Scientist: The target is a PIN domain-containing protein from Cytophagales: MKPIIVVDANILMSALITQQGKIAFALLEASERYRLVSCHFLYVELFKHKDKLVKLSGLDEPDFLDFLLGILNRVEFQSESLLPVDVVNKARLLVADIDPRDIYYVALTIHLRARLWTGDRKLAEALQKKGISFLCSTADVLS

The starting nanobody, numbered sequentially, is: EVQLVESGGGLVQAGGSLRLSCVASGITVSSAFLAWYRQPPGNERDWVATIFRSTIKYADSVKGRFTVSRDNAKNTLYLQMNSLEPEDTATYYCWDLLNTIWGQGTLVTVSS

In silico complex, binder last:
């Protein structure tokens, strides 16, 4: 059974912007070895920034959307409404003072007993100081 | 089963040209997202170029010297390499981004 990695919007946005980059390569390769999972909030973040992402990607919009669909097909999405309230509250206590946009990604990670893939050093350092060890880097995903 | 088979590598003097081929089966080249990568001896694979349906992107180190094209009738992706430099010496790989499939590679050696 494949181990689970939770991905946040920043990982997907990085892959969309730089299709030849290390994160895009790692994401596409990792889907063969891991279950990549995220929550529906990721869609909200992606669509909020869609026009900017198209511009930064250097792709015309049809190519961008086709690549986006290819990336999204590698990710299993779960509803935040199915997360236990106590797990969401635990995640809020961990990250609301750091970045409240991460609450549901962290809650999903705790709920699934998974690892959270993030490139956010500020989040990783802050959670490490709180004794949290379920984060992984792009280098960890590639190894 | 998706397969990518590279060919056209060889020894060439600096300033010369080569055309590499990537023959595909199991996918349609005209609709696939394909890339060329290269791996210099003893180093990691470096991105060279990517071709989407309508967009082509090149690494800065090859822009203006290398050109990607397709022959849909032969289901083949090409990499035309001009003005070759010794730093272009590498094994060149064709890569299918979304199916995550590599070819076996073809060696290009550029002598000074």
């Amino acid at each position: 059974m494949k181990p689970i990695i939770v991905v946040d919007a920043n990982i997907l946005m990085s892959a969309l912007i730089t299709q030849q980059g290390k994160i895009a390569f790692a994401l596409l390769e990792a889907s063969e070895r891991y279950r990549l999972v995220s929550c529906h909030f990721l869609y909200v973040e992606l669509f909020k920034h869609k026009d900017k992402l198209v511009k930064l990607s250097g792709l015309d919009e049809p190519d961008f959307l086709d690549f986006l669909l290819g990336i999204l097909n590698r990710v299993e999405f779960q509803s935040e409404s199915l997360l236990p309230v106590d797990v969401v509250n635990k995640a809020r206590l961990l990250v609301a003072d750091i970045d409240p946009r991460d609450i549901y990604y962290v809650a999903l990670t705790i709920h699934l007993r998974a690892r959270l893939w993030t490139g956010d050093r500020k989040l990783a350092e802050a959670l490490q100081k709180k004794g949290i060890s379920f984060l992984c880097s792009t280098a960890d995903v590639l190894s | 089963e998706v397969q990518l088979v590279e060919s056209g590598g060889g020894l060439v003097q600096a300033g010369g040209s080569l055309r590499l081929s990537c023959v595909a089966s199991g996918i349609t080249v005209s609709s696939a997202f394909l890339a060329w990568y290269r791996q210099p001896p003893g180093n990691e694979r470096d991105w060279v170029a990517t071709i989407f349906r309508s967009t082509i992107k090149y690494a800065d180190s090859v822009k203006g010297r290398f050109t990607v094209s397709r022959d849909n009738a032969k289901n083949t992706l090409y990499l035309q390499m001009n003005s070759l430099e010794p730093e272009d010496t590498a094994t060149y790989y064709c890569w299918d981004l979304l199916n995550t499939i590599w070819g076996q590679g073809t060696l290009v050696t550029v002598s000074s």

Colleague: All structures and outcomes here are computed, with no experimental confirmation.

Scientist: Could tyrosine in place of the binder's Phe52, glycine for Arg53, serine for Thr55 and isoleucine for Thr100 cost it some grip?

Colleague: Yes, the predicted grip loosens. In CDR2, Phe52 lies against the target's Gln19, Leu59, Asp63 and Phe67, whereas tyrosine keeps only Asp63. Glycine gives up the salt bridge to target Asp66. These losses may outweigh the contacts Ser55 and Ile100 add, so the starting design remains the parent sequence.

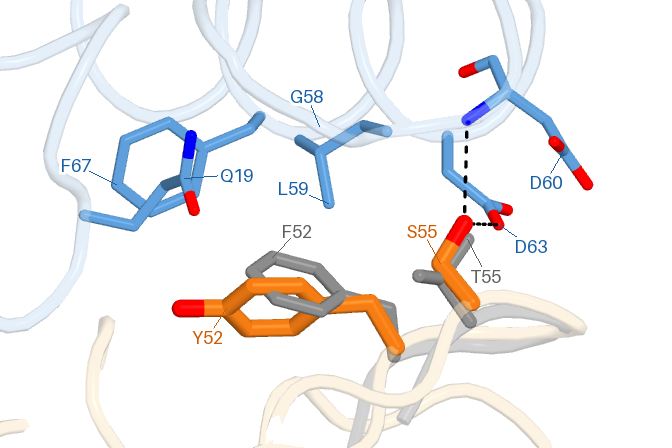
Serine at 55 and tyrosine at 52 near target Leu59, Asp63 and Phe67, with old side chains gray, new ones orange and target residues blue. Here and below, any dashes link polar atoms that lie close in one sampled model; a bond that most other predictions lack is treated as absent in the text.

Scientist: Does the parent sequence bind better with histidine in place of both Thr55 and Thr100, tyrosine for Trp95 and asparagine for Leu98?

Colleague: No, it is predicted to bind far worse, with no reliable pose. Thr55 normally hydrogen-bonds to target Asp63, and Leu98 in CDR3 covers target Phe67 and Gly70. Polar asparagine may suit that greasy patch poorly, though four edits share the blame.

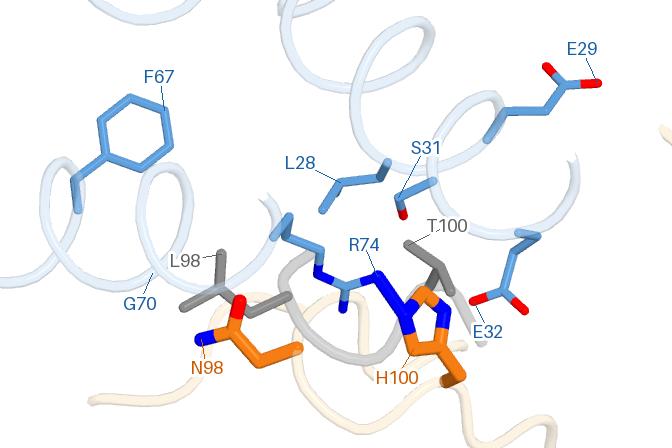
Histidine at 100 and asparagine at 98 near target Leu28, Phe67 and Arg74.

Scientist: Would I regret glycine in place of Phe33, tryptophan for Phe52, glutamate for Arg53 and tyrosine for Thr55?

Colleague: Probably; predicted binding gets much worse, and the placement is uncertain. The design removes a CDR1 ring from the target's Asp66 and Phe67 and enlarges two interface residues. Glutamate also brings negative charge toward target Asp63 and Asp66, which could repel it.

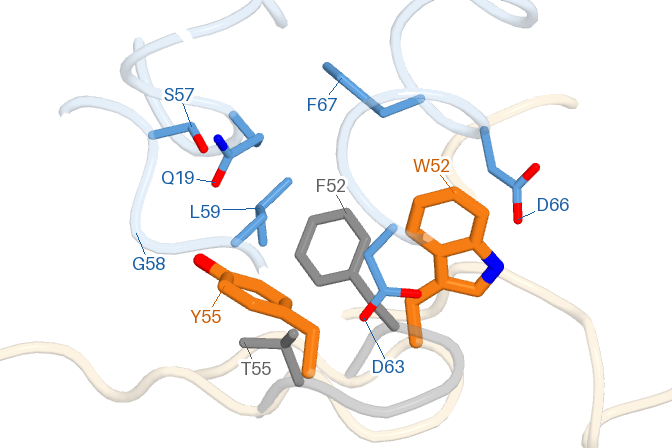
Tryptophan at 52 and tyrosine at 55, overlaid on the parent pose near target Leu59, Asp63 and Phe67.

Scientist: Any binding penalty from glycine in place of Ser54 and serine for Thr100?

Colleague: None predicted, and no bonus either, so the parent sequence stays. Glycine loses side-chain hydrogen bonds to the target's Asp60 and Asp63 but keeps the backbone bond to Asp63. Ser100 trades packing on target Leu28 for hydrogen bonds to its backbone and to target Arg74. The changes may offset each other.

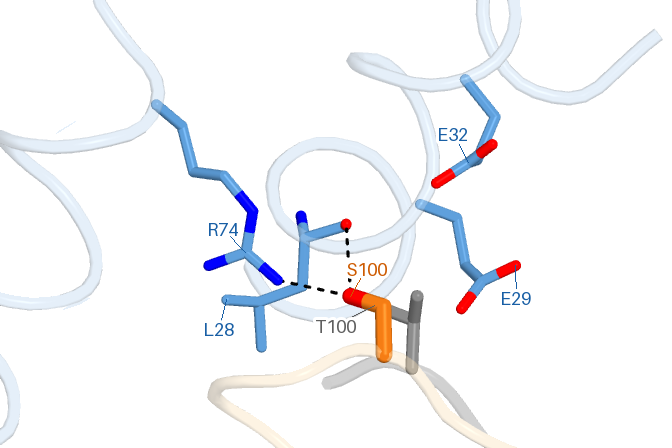
Serine at 100 near target Leu28 and Arg74.

Scientist: Is binding impaired by isoleucine in place of Phe52 and tyrosines for Arg53, Ser54 and Leu97?

Colleague: Yes, severely, in the prediction. The parent's Phe52 and Leu97 both touch target Phe67, while Arg53 pairs with target Asp66. Reshaping all three may spoil the fit, but no dependable pose emerges to show how.

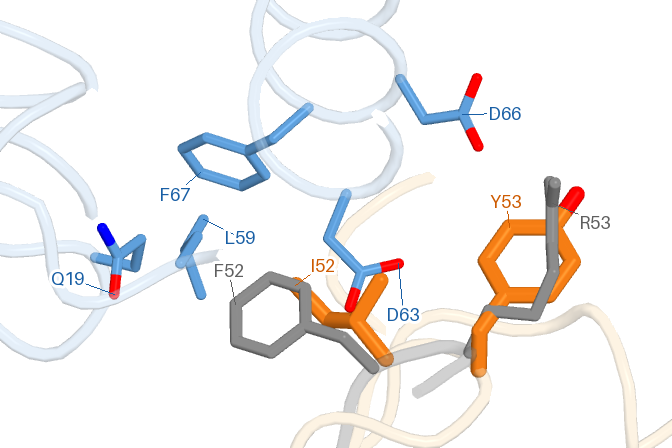
Isoleucine at 52 and tyrosine at 53, overlaid on the parent pose near target Asp63, Asp66 and Phe67.

Scientist: How do glycine in place of Arg53 and aspartate for Lys57 affect affinity?

Colleague: Predicted affinity falls sharply, without a trustworthy pose. Lys57 donates hydrogen bonds to the target's Gln19 and Ser57 backbone, which aspartate's side chain cannot do. Removing two positive charges and adding a negative one probably also suits this acidic surface badly.

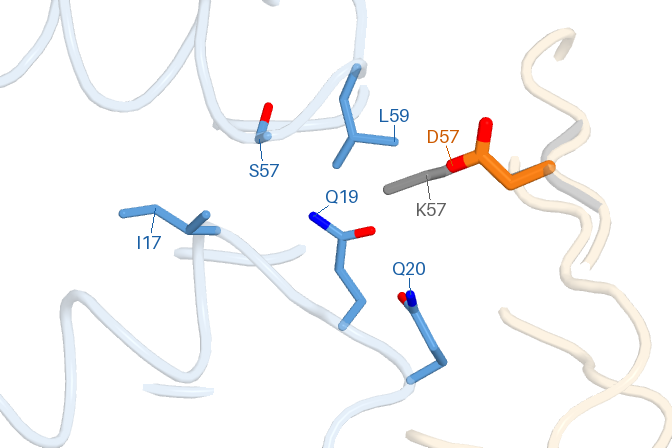
Aspartate at 57, overlaid on the parent pose near target Gln19 and Ser57.

Scientist: Could valine in place of Phe33 and lysine for Arg53 weaken the hold?

Colleague: Yes, the modelled hold is far weaker, and the pose is unresolved. Lysine preserves the charge facing target Asp66, while branched valine replaces a flat ring against target Phe67. Valine may fit awkwardly, but this pair doesn't separate the effects.

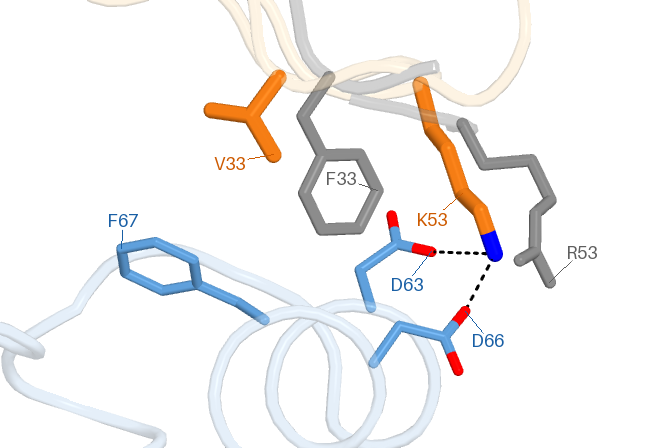
Lysine at 53 and valine at 33 near target Asp63, Asp66 and Phe67.

Scientist: Do glycine in place of Ser54 and phenylalanine for Thr55 improve binding?

Colleague: No, predicted binding is much worse, with no credible pose. Gly54 is tolerated alongside Ser100, so suspicion falls on Phe55. Threonine touches target Leu59 and offers target Asp63 a hydroxyl; phenylalanine lacks that group and probably needs too much room.

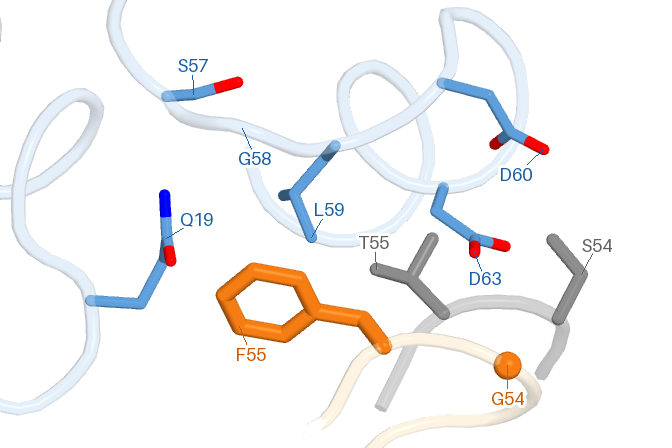
Phenylalanine at 55 and glycine at 54 near target Leu59, Asp60 and Asp63.

Scientist: Would I be sorry to order lysine in place of Phe33 and aspartate for Leu98?

Colleague: Probably; expected binding drops steeply and the binder finds no clear placement. Both original residues pack against target Phe67. Charged groups are costly to shield from water, which could outweigh any attraction to the target's nearby Asp66 or Arg74.

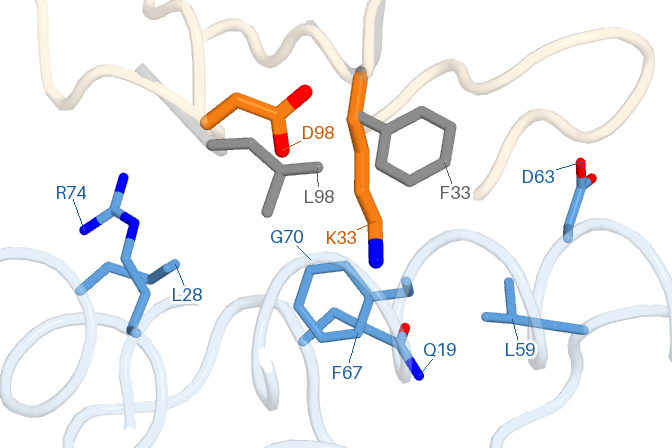
Aspartate at 98 and lysine at 33, overlaid on the parent pose near target Phe67, Gly70 and Arg74.

Scientist: Is there a penalty for phenylalanine in place of Leu97 and tryptophan for Thr100?

Colleague: Yes, a large predicted penalty. In the parent sequence, these CDR3 residues meet the target's Phe67 and Leu28, respectively. Two larger rings might crowd the loop, although the pose is too uncertain to tell.

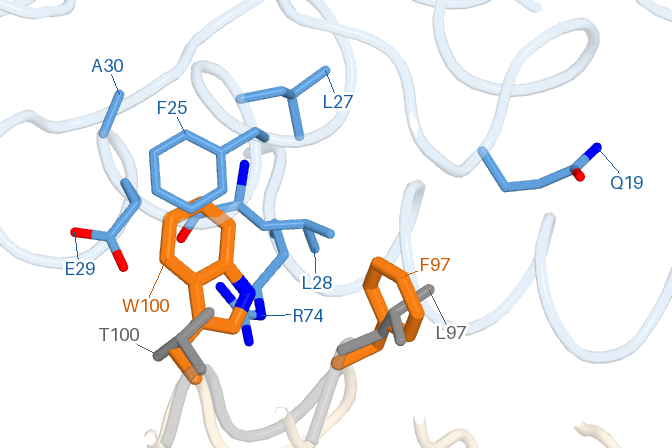
Tryptophan at 100 and phenylalanine at 97, overlaid on the parent pose near target Phe25, Leu28 and Glu29.

Scientist: Is binding impaired by histidine in place of Phe33 and phenylalanine for Ser54?

Colleague: Not at all; the prediction has it enhanced, and this becomes the parent sequence. His33 keeps the packing on target Asp66 and Phe67. Phe54 gives up serine's side-chain hydrogen bonds but spreads over the target's Asp60, Pro62 and Asp63, retaining the backbone bond. Thr55 gains a bond to the target's Asp60 backbone. Aromatic rings pack well on proline, which may help, though neither edit appears alone.

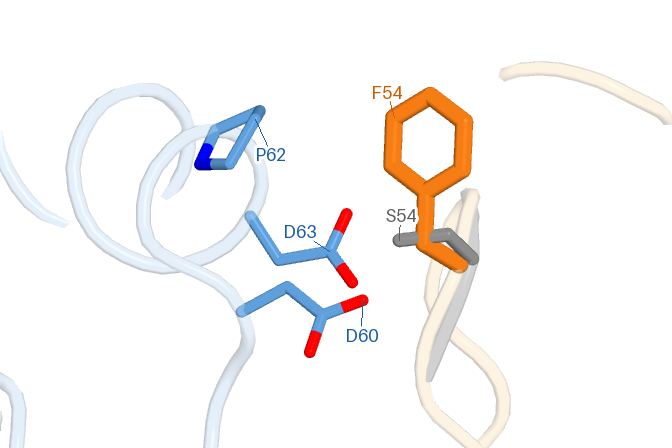
Phenylalanine at 54 near target Asp60, Pro62 and Asp63.

Scientist: What do methionine in place of Phe52 and lysine for Arg53 do to affinity?

Colleague: Predicted affinity increases, and both edits carry forward. Met52 keeps the target's Leu59, Asp63 and Phe67, though not Gln19. Lys53, like arginine in this parent, bonds to target Asp63 through its backbone. His33 now hydrogen-bonds to target Asp66, and Leu98 reaches target Leu28, while Leu97 and Trp102 lose some packing. Flexible methionine may let the interface settle. Lysine's acceptance also points toward valine in the earlier Val33 design.

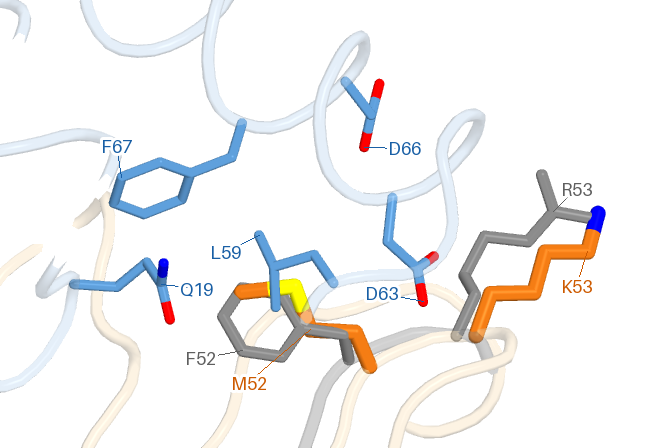
Methionine at 52 and lysine at 53 near target Leu59, Asp63 and Phe67.

Scientist: Could alanine in place of His33 and isoleucine for Leu97 cost some grip?

Colleague: No, the predicted grip stays about as before, and the parent sequence is kept. Alanine loses histidine's contacts with target Asp66 and Phe67, while isoleucine packs against that Phe67, which leucine only grazes. One may compensate for the other. A ring at 33 thus seems dispensable here, so size alone doesn't explain the Val33 result.

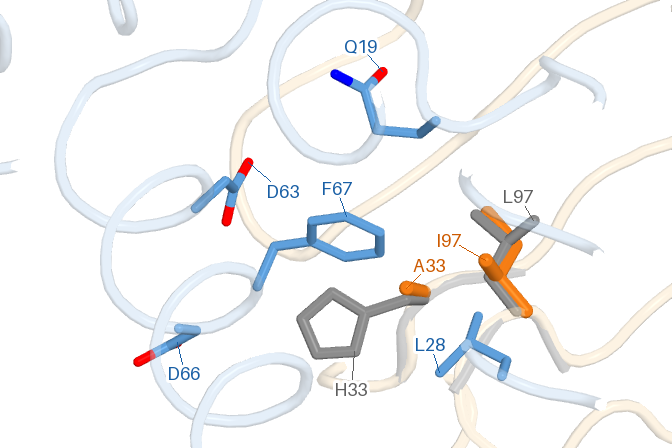
Isoleucine at 97 and alanine at 33 near target Asp66 and Phe67.

Scientist: Does it bind better with tyrosine in place of Phe54 and valine for Leu98?

Colleague: No, it is predicted to bind worse. Tyr54 makes the same contacts as phenylalanine. Shorter Val98 keeps target Phe67 and the backbone bond to target Arg74, but no longer reaches the target's Leu28 or Gly70. Met52 also slips off target Phe67. Reduced hydrophobic coverage is the likelier cause.

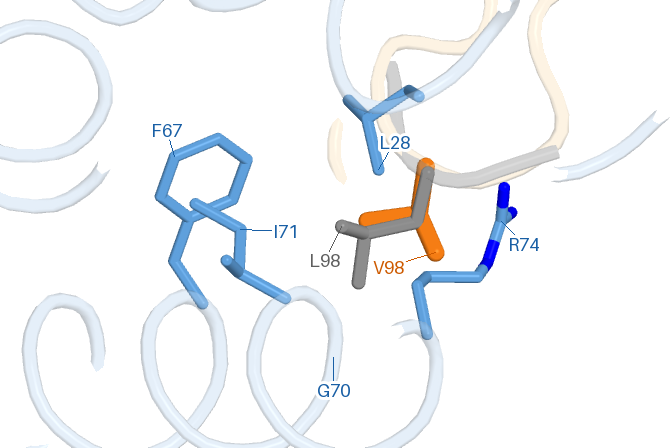
Valine at 98 near target Leu28, Phe67, Gly70 and Arg74.

Scientist: Would I regret tyrosine in place of Trp95, isoleucine for Leu97, phenylalanine for Leu98 and leucine for Thr100?

Colleague: No, predicted binding improves, giving a new parent sequence. Phe98 keeps leucine's contacts and adds packing on the target's Ile71 and Arg74. Leu100 extends from target Leu28 to Glu29 and Glu32. Tyr95 still meets target Phe25, Ile97 makes only glancing contact, and His33 leaves target Phe67. Broader coverage of these helices plausibly explains the gain, which belongs to all four edits together.

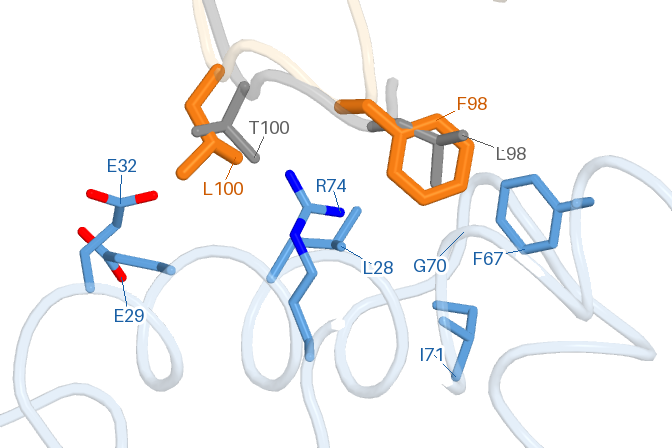
Phenylalanine at 98 and leucine at 100 near target Leu28, Glu32, Phe67, Ile71 and Arg74.

Scientist: Any penalty from glycine in place of Thr55 and histidine for Lys57?

Colleague: Yes, a predicted penalty. Glycine keeps only the backbone bond to target Asp63, losing threonine's other bonds and its packing on target Leu59. His57 touches that Leu59 but drops lysine's bonds to the target's Gln19 and Ser57. The new contact apparently cannot replace this polar network.

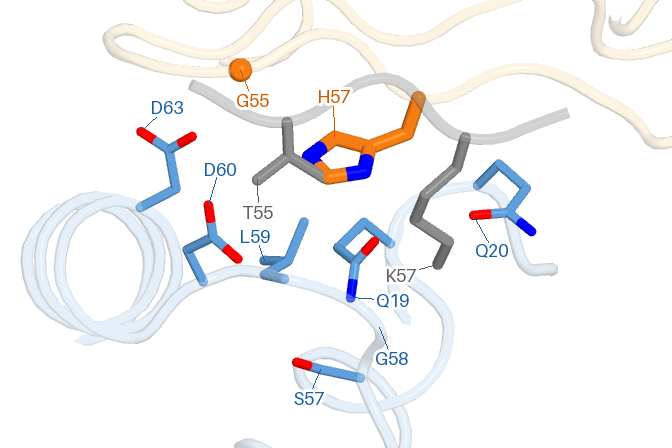
Histidine at 57 and glycine at 55 near target Gln19, Ser57, Leu59 and Asp63.

Scientist: Is binding impaired by leucine in place of both Lys53 and Phe54, tyrosine for Thr55 and alanine for Ile97?

Colleague: Yes, heavily, according to the prediction, with no convincing pose. The design removes a positive charge near target Asp63, the ring over target Pro62 and threonine's hydroxyl. Every design with a ring at 55 fares far worse, suggesting limited room, though other edits always accompany it.

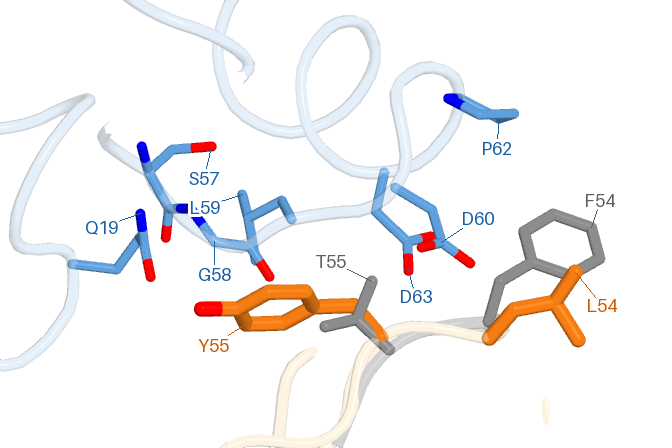
Tyrosine at 55 and leucine at 54, overlaid on the parent pose near target Leu59, Pro62 and Asp63.

Scientist: Which design is best overall?

Colleague: The one carrying His33, Met52, Lys53, Phe54, Tyr95, Ile97, Phe98 and Leu100. Its predicted binding is far better than the start's, and its modelled interface is confident: EVQLVESGGGLVQAGGSLRLSCVASGITVSSAHLAWYRQPPGNERDWVATIMKFTIKYADSVKGRFTVSRDNAKNTLYLQMNSLEPEDTATYYCYDIFNLIWGQGTLVTVSS

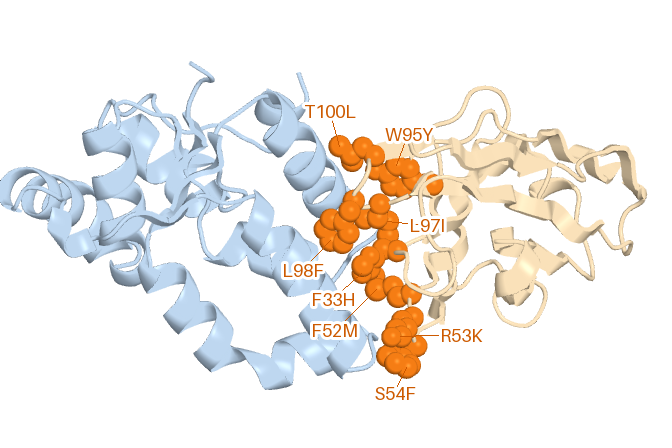
The whole final complex, with the target pale blue, the binder pale orange and changed side chains as orange spheres.

Scientist: What does this target want from a binder?

Colleague: The predictions favor a CDR2 whose backbone at 53 to 55 hydrogen-bonds to target Asp63. Around that anchor, they favor flexible, hydrophobic methionine at 52 against target Leu59 and Phe67, a positive residue at 53, and phenylalanine at 54 over target Pro62. Thr55 supplies a compact hydroxyl-bearing side chain, and Lys57 donates bonds to the target's Gln19 and Ser57.

In CDR3, they favor a large hydrophobic residue at 98 spanning the target's Leu28, Phe67 and Ile71, leucine at 100, and an aromatic at 95 against target Phe25. His33 offers a bond to target Asp66 but appears less essential.

Although these lessons come from combined edits, the predictions argue against rings at 55 or 97, small or polar residues at 98, and acidic residues at 53 or 57.